The starting design is a 78-residue minibinder that lays a helix, a loop and the face of a four-stranded sheet against its target, the bacterial protein D-alanine--poly(phosphoribitol) ligase subunit 2.

Target sequence: MEEIITKLSNFIAAKILKQPKRVISPTESLISSGLIDSFSLMDVSLFVEDTFGVRIEDTELNADTFDSLEQLAKLIMSRQ

Starting design: SPEKLEEVRARAHGAPFVAAEELLRMIPRVVAAGPELILETPTLRAYFARVDGVDYLLAIRIRPDGSLRPLLIRLPPQ

The predicted pose of the binder on its target:
Amino acid sequence: MEEIITKLSNFIAAKILKQPKRVISPTESLISSGLIDSFSLMDVSLFVEDTFGVRIEDTELNADTFDSLEQLAKLIMSRQ
Amino acid sequence: SPEKLEEVRARAHGAPFVAAEELLRMIPRVVAAGPELILETPTLRAYFARVDGVDYLLAIRIRPDGSLRPLLIRLPPQ
Repeated sequence: MEEIITKLSNFIAAKILKQPKRVISPTESLISSGLIDSFSLMDVSLFVEDTFGVRIEDTELNADTFDSLEQLAKLIMSRQ
Repeated sequence: SPEKLEEVRARAHGAPFVAAEELLRMIPRVVAAGPELILETPTLRAYFARVDGVDYLLAIRIRPDGSLRPLLIRLPPQ
């Protein structure tokens, strides 16, 4: 869990937000807050596949499936 | 144009990606509609198109191995 959250947070902060020192709370809303937009969500999904070998279907790229680092990490762990 | 990109970005927020079956069915129709390239980076081509009165965002990711990962969003009306 902790390692997965750390990798997700580093990717989102550095590559998506362009704020590599930004601390993203594990429970902070990502999609519904607008922090990551549809283009960024595409990038997150590809990062997850490339890094963890876990596929997220296109129809799952929404806040109902995950909306925080913690929720995304739990989803990844459940599919490993 | 930068204005079109930002319009589409805003409209796409919260809109669902279409399922793979619809995506595959719609790609030829989006291509036939004369899509407008609105964003181009080394790893991404994003297109705007209108098909039968409905607006679409077609995003094509270019992976390092050269393979393409398309995604489609049906944009809500303005």

The target's Phe39 sits among the binder's Leu5, Arg9, Leu39, Leu44, Ala46 and Leu57, while the target's Met42 meets the binder's Phe17, Ala59 and Leu71. Around these nonpolar contacts, the binder's Arg9, Arg61, Arg63 and Arg69 form salt bridges with acidic target residues. All structures and outcomes here come from computation, not from experiment. Each round makes one replacement in the baseline, the best binder design so far.

Problem 1. Arg69, on the binder's fourth strand, forms salt bridges with target Glu49 and Asp58 but lies near the like charge of target Arg55. Would the Arg69Tyr variant bind better or worse than the baseline?

Solution. Worse, by prediction, so Arg69 stays. Tyrosine rests against target Leu46 and hydrogen-bonds to Asp58. Those contacts, even with the repulsion removed, probably do not repay the loss of the salt bridges.

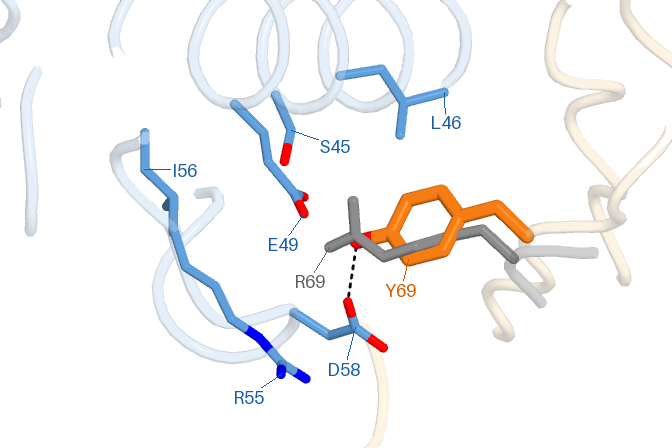
Arg69Tyr, with the old side chain in gray, the new one in orange, and target residues including Leu46, Glu49, Arg55 and Asp58 in blue. Throughout, dashed lines are the polar contacts of just the one model drawn; only those that persist from model to model count as bonds in the text.

Problem 2. His13, in a binder loop, grazes target Ile31, Ser32, Gly34 and Ser38. Is binding increased, decreased or unchanged by His13Thr?

Solution. Predicted binding is decreased. Threonine keeps only a faint contact with target Ser38, which suggests that it is too short to fill the space beside the target's loop.

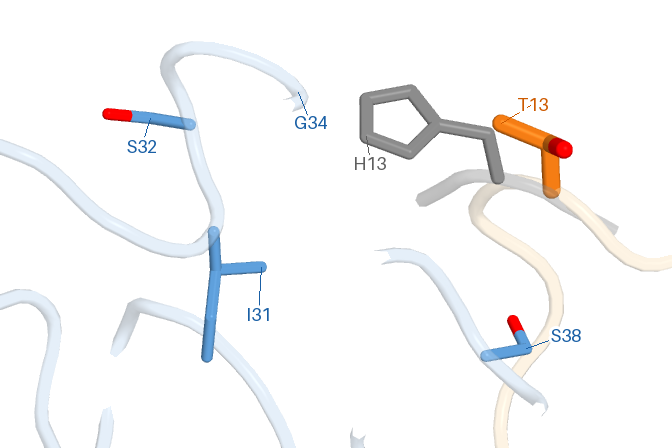
His13Thr beside target Ile31, Ser32, Gly34 and Ser38.

Problem 3. The binder's Leu39, on the first strand, lies against the target's Phe39. How would you characterise the impact of Leu39His on the bound state?

Solution. The modelled bound state is about as stable as before, and leucine is retained. Histidine makes no lasting target contact, so the other binder residues around that ring may be enough to hold it.

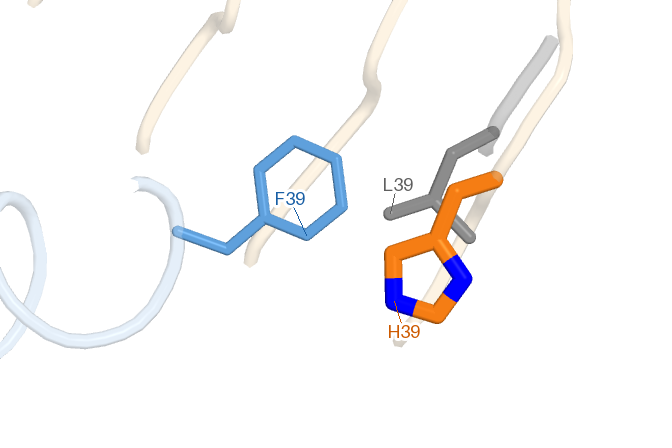
Leu39His with target Phe39.

Problem 4. Arg9, on the binder's first helix, pairs with target Asp37 and leans on target Phe39. What verdict would you give Arg9Tyr?

Solution. Strongly unfavourable; predicted binding falls a long way. The variant cannot be placed reliably on the target, so its contacts are unknown. Arginine probably matters because it offers both a charge for the aspartate and a long surface for the ring, and tyrosine lacks the charge.

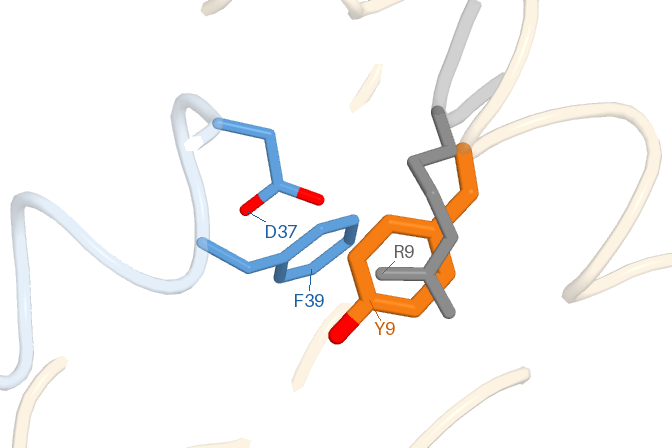
Arg9Tyr with target Asp37 and Phe39.

Problem 5. Pro70, on the fourth strand, only brushes target Asp58. Were the binder to carry Pro70Asn, how would it fare against the baseline?

Solution. It is expected to fare worse. Asparagine brushes the same residue, and binder Arg69 gains a hydrogen bond to target Ser45, so the contacts do not explain the decline. Proline's rigidity may help to shape the strand.

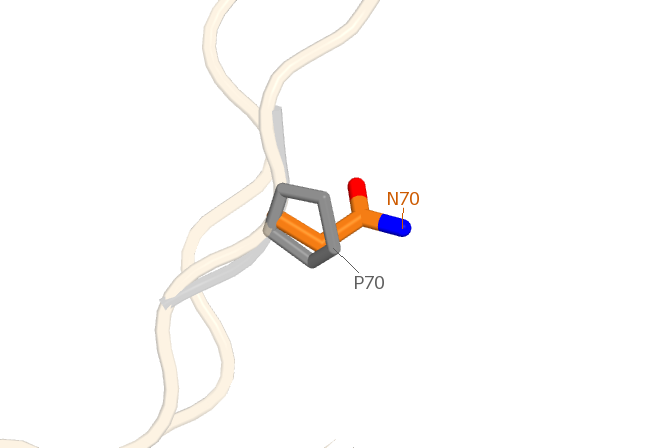
Pro70Asn, with no target residue near enough to draw.

Problem 6. Glu3, on the binder's first helix, has no persistent contact with the target. Would the Glu3Ala variant bind better or worse than the baseline?

Solution. Neither; predicted binding is about the same, and Glu3 stays. Alanine also makes no regular contact, as suits a position outside the interface.

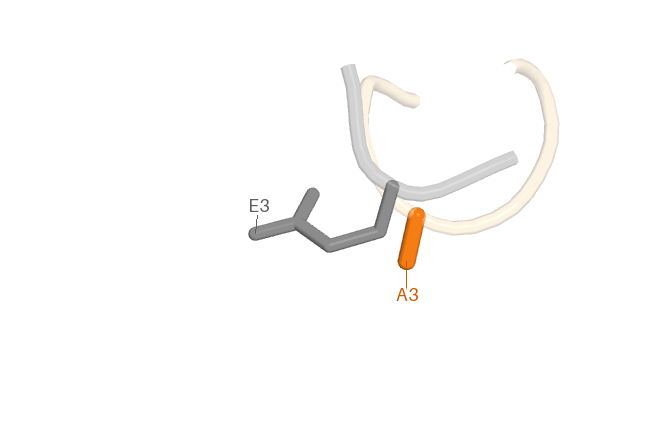
Glu3Ala, with no target residue within drawing range.

Problem 7. The binder's His13 lightly touches target Ile31, Ser32, Gly34 and Ser38. Would you classify binding after His13Ala as increased, decreased or unchanged?

Solution. Decreased, in the computation. Alanine loses those touches, and binder Arg63 now lies near the like charge of target Arg55. As with threonine, a small side chain seems to leave useful space empty.

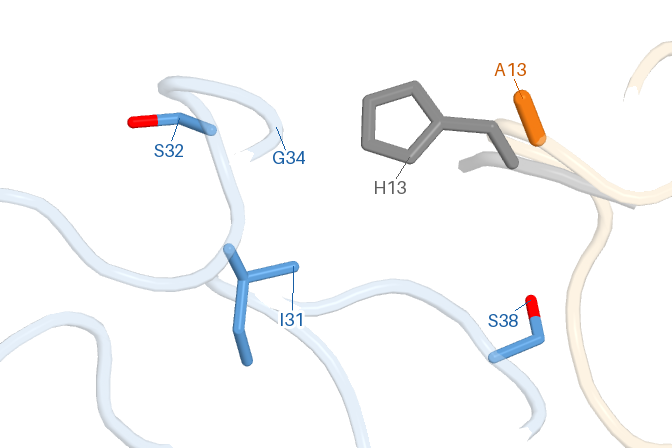
His13Ala beside target Ile31, Ser32, Gly34 and Ser38.

Problem 8. The same His13 skirts the target's loop and Ser38. What does His13Arg do to the bound state?

Solution. The bound state is predicted to be greatly destabilised. Arginine makes only glancing contact with target Gly34 and Ser38. This alone does not explain so large a drop, though a long, charged side chain may be hard to accommodate here.

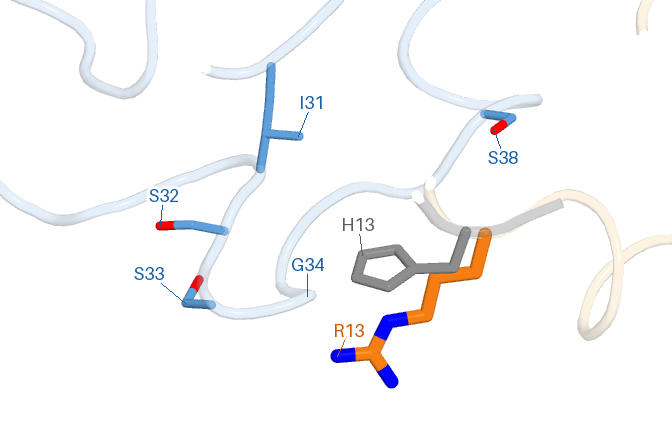
His13Arg with target Ile31, Ser32, Ser33, Gly34 and Ser38.

Problem 9. Arg61, on the binder's third strand, forms a salt bridge with target Asp43 and rests on target Leu46. What is your verdict on Arg61Lys?

Solution. Favourable; computed binding goes up, and Lys61 enters the baseline. Lysine preserves both interactions and also meets target Met42. Its slimmer tip may fit better beside these nonpolar residues while still supplying the positive charge.

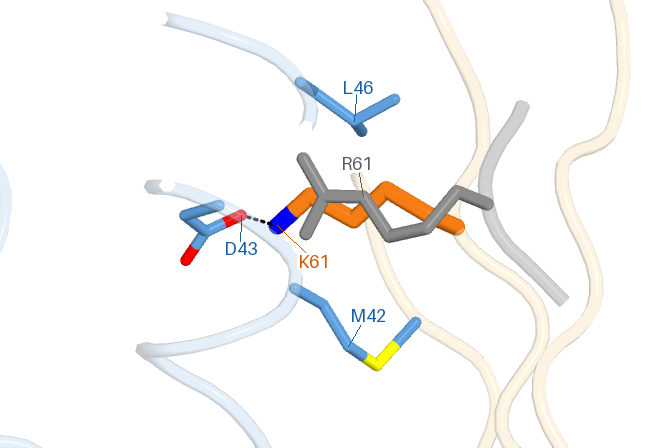
Arg61Lys among target Met42, Asp43 and Leu46.

Problem 10. Ile62, also on the third strand, makes no sustained target contact. How would a binder carrying Ile62Arg fare relative to the baseline?

Solution. Worse, according to the prediction. Arginine just reaches target Leu46, and the interface rearranges: binder Thr43 gains contacts with target Asp43 and Leu46, while binder Lys61 loses its salt bridge. Disturbing that neighbouring charge pair is a plausible cost.

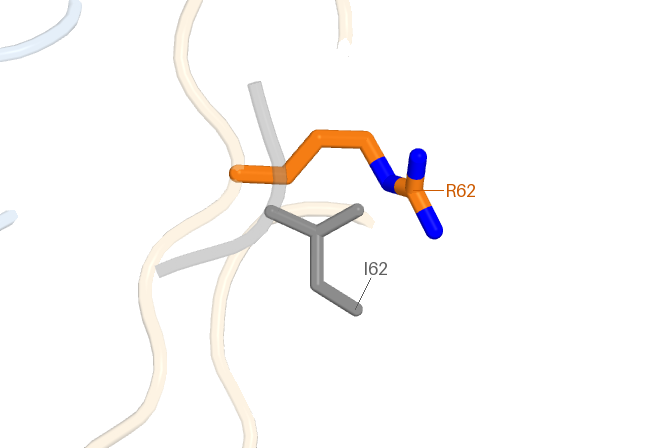
Ile62Arg, with the old binder laid onto the new pose and no target residue close enough to draw.

Problem 11. Leu23, on the binder's second helix, has a marginal contact with target Asp58. Would the Leu23Thr variant bind better or worse than the baseline?

Solution. It is predicted to bind better, and Thr23 is carried forward. Threonine has no regular target partner, binder Phe17 loses contact with target Ser38, and binder Leu71 with target Asp58. These changes leave the gain unexplained.

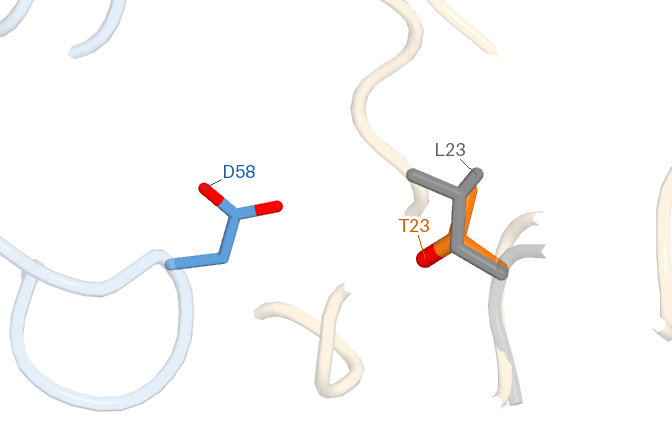
Leu23Thr near target Asp58.

Problem 12. Leu71, on the binder's fourth strand, now rests only on target Met42. Does Leu71Phe increase binding, decrease it or leave it unchanged?

Solution. Predicted binding is greatly increased, and Phe71 joins the baseline. The ring spans target Met42, Leu46, Asp58 and Leu61, and the salt bridge from binder Arg63 to target Asp50 reappears. A broad aromatic side chain probably covers this largely nonpolar patch more fully than leucine can.

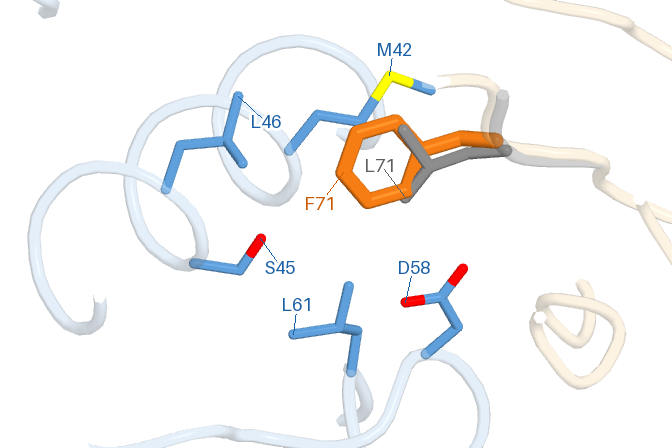
Leu71Phe with target Met42, Ser45, Leu46, Asp58 and Leu61.

Problem 13. Ala46, on the binder's second strand, sits against target Phe39. How would you describe the effect of Ala46Trp on the bound state?

Solution. The modelled bound state is destabilised. Tryptophan still meets the target ring, but binder Leu39 and Leu44 no longer do. Its bulk appears to crowd the pocket that alanine leaves open.

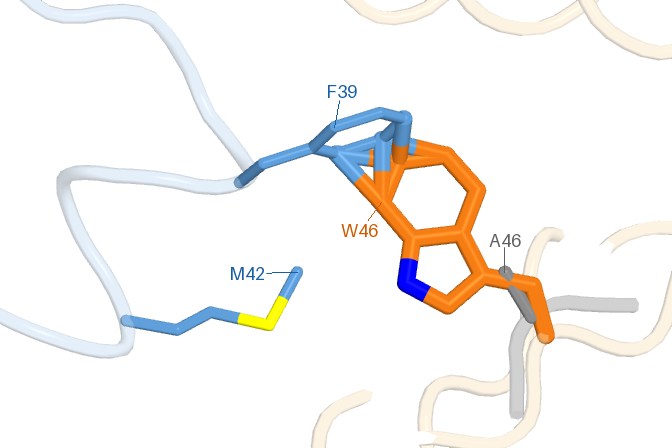
Ala46Trp with target Phe39 and Met42.

Problem 14. In this baseline, binder His13 skims target Ile31, Ser32, Gly34, Ile36 and Ser38. What verdict does His13Leu deserve?

Solution. Neutral; predicted binding is flat, and histidine stays. Leucine settles against target Asp37 instead. Set beside threonine, alanine and arginine, this suggests that the position suits a medium-sized, uncharged side chain and does not depend on the histidine ring.

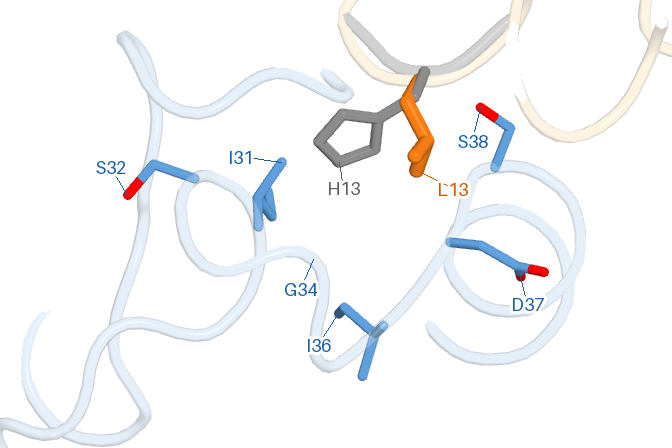
His13Leu with target Ile31, Ser32, Gly34, Ile36, Asp37 and Ser38.

Problem 15. Ala19, in a binder loop, scarcely reaches target Thr59. Were the binder to carry Ala19Asn, how would it compare with the baseline?

Solution. It is expected to be on par, so Ala19 remains. Asparagine grazes target Asp58 as well as Thr59, apparently too lightly to matter.

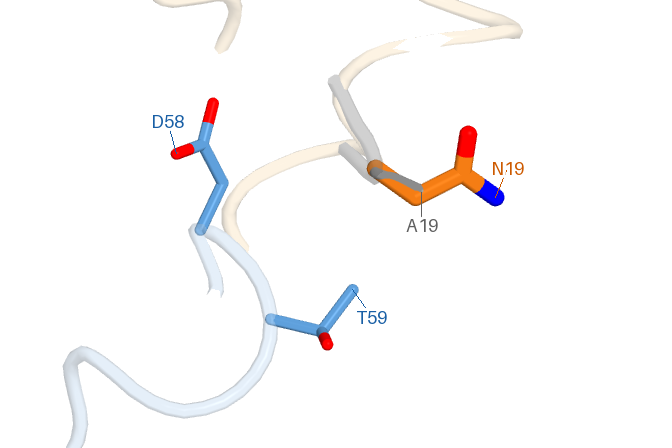
Ala19Asn near target Asp58 and Thr59.

Problem 16. Ala59, on the binder's third strand, lies against target Met42. Would the Ala59Val variant bind more or less strongly than the baseline?

Solution. Neither, by prediction, and alanine is kept. Valine contacts both target Phe39 and Met42, and binder His13 gains a hydrogen bond to the backbone of target Ile31. Binder Leu44, however, loses contact with target Phe39, so gains and losses may cancel.

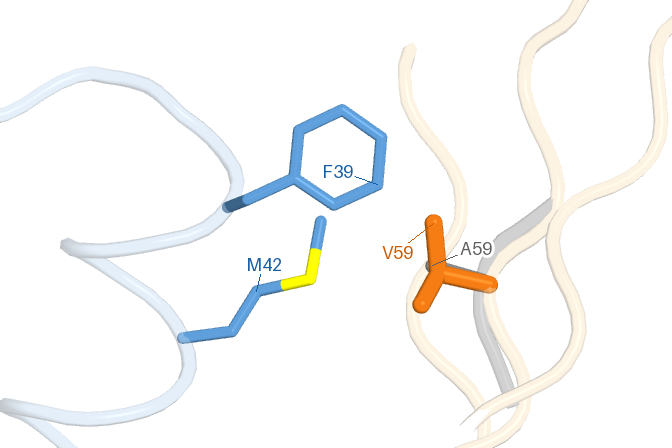
Ala59Val with target Phe39 and Met42.

Problem 17. Arg63, on the binder's third strand, leans on target Leu46 and pairs with target Asp50. Is binding increased, decreased or unchanged by Arg63Lys?

Solution. Computed binding is essentially unchanged, and the baseline stands. Lysine loses the salt bridge and only brushes target Leu46, implying that this charge pair adds little.

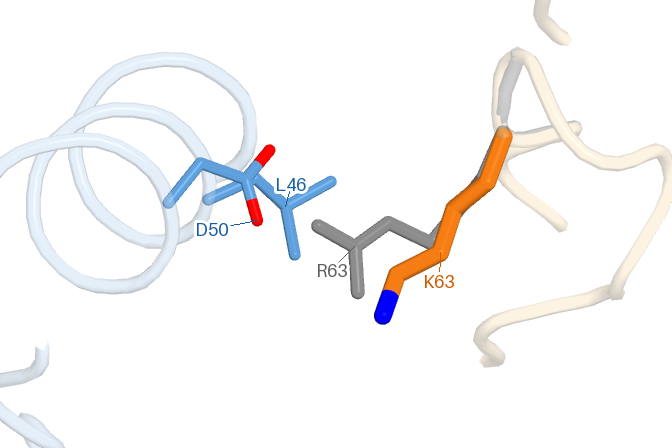
Arg63Lys with target Leu46 and Asp50.

Problem 18. Binder Arg63 therefore still meets target Leu46 and Asp50. What impact does Arg63His have on the bound state?

Solution. Its predicted stability is about the same, and arginine stays. Histidine rests on target Leu46 without the salt bridge. One possible reason for the tolerance is that water satisfies these charges nearly as well as they satisfy each other.

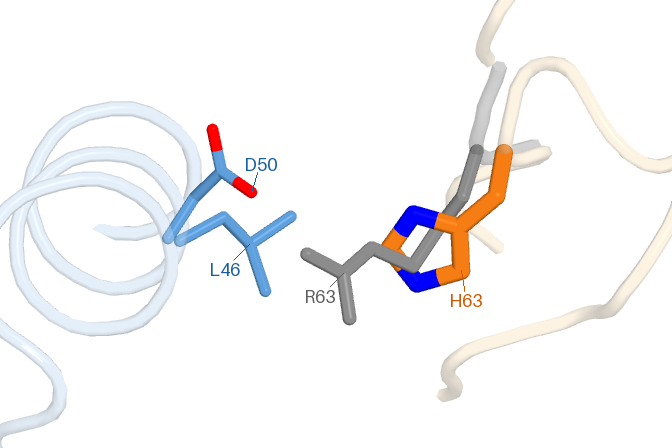
Arg63His with target Leu46 and Asp50.

Problem 19. Val18, in a binder loop, makes faint contact with target Asp58 and Thr59. How would a binder with Val18Ile fare against the baseline?

Solution. On par, in the prediction, so valine is retained. Isoleucine makes the same faint contacts, and its extra carbon seems to add nothing. Binder Leu39 loses contact with target Phe39 at no evident cost, in keeping with round 3.

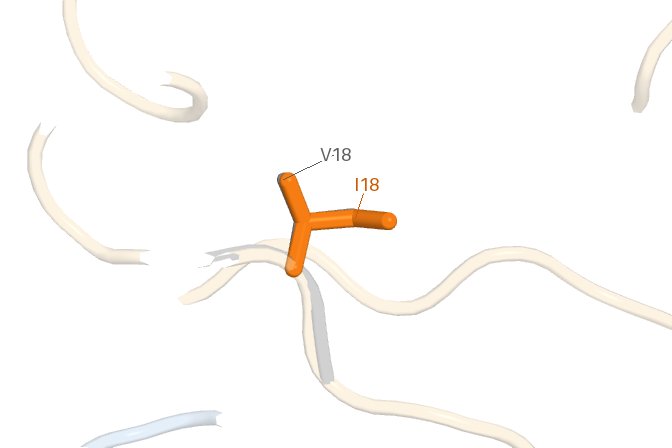
Val18Ile, with no target residue near enough to show.

The best design overall carries Arg61Lys, Leu23Thr and Leu71Phe. It is predicted to bind far better than the starting design, and its interface is modelled with confidence.

Final design: SPEKLEEVRARAHGAPFVAAEETLRMIPRVVAAGPELILETPTLRAYFARVDGVDYLLAIKIRPDGSLRPFLIRLPPQ

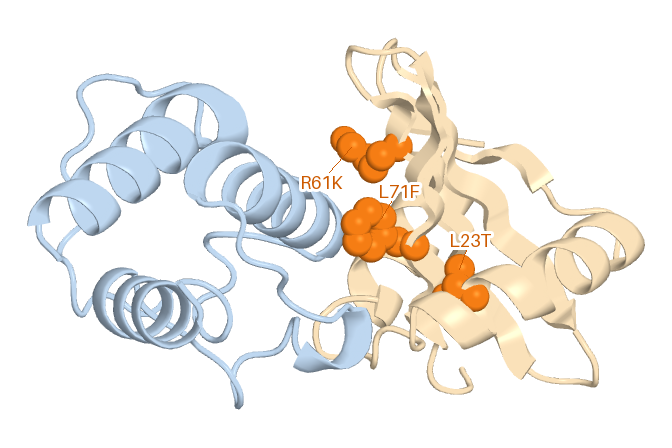
The whole final complex, with the target in pale blue, the binder in pale orange and the side chains from Leu23Thr, Arg61Lys and Leu71Phe as orange spheres.

The predictions favour a binder that covers the target's Phe39 and Met42 with nonpolar side chains sized to the available space. At binder position 71, that means an aromatic ring, which shares target Met42, Asp58 and Leu61 with binder Phe17. Around target Phe39, it means a pocket lined by binder Leu5, Leu44 and Leu57, with a small residue at position 46. Binder positions 39 and 59 allow some variation.

They also favour positive charges facing particular target aspartates: binder Arg9 with Asp37, Lys61 with Asp43, and Arg69 with Asp58. The salt bridge from binder Arg63 appears dispensable. Elsewhere on the binder, the preference is for a medium-sized, uncharged residue at 13, threonine at 23, isoleucine at 62 and proline at 70, although these touch the target little or not at all.

The changes to avoid, on these predictions, are trading the binder's Arg9 or Arg69 for tyrosine, crowding position 46, shrinking position 13, placing arginine at 13 or 62, and exchanging Pro70 for asparagine.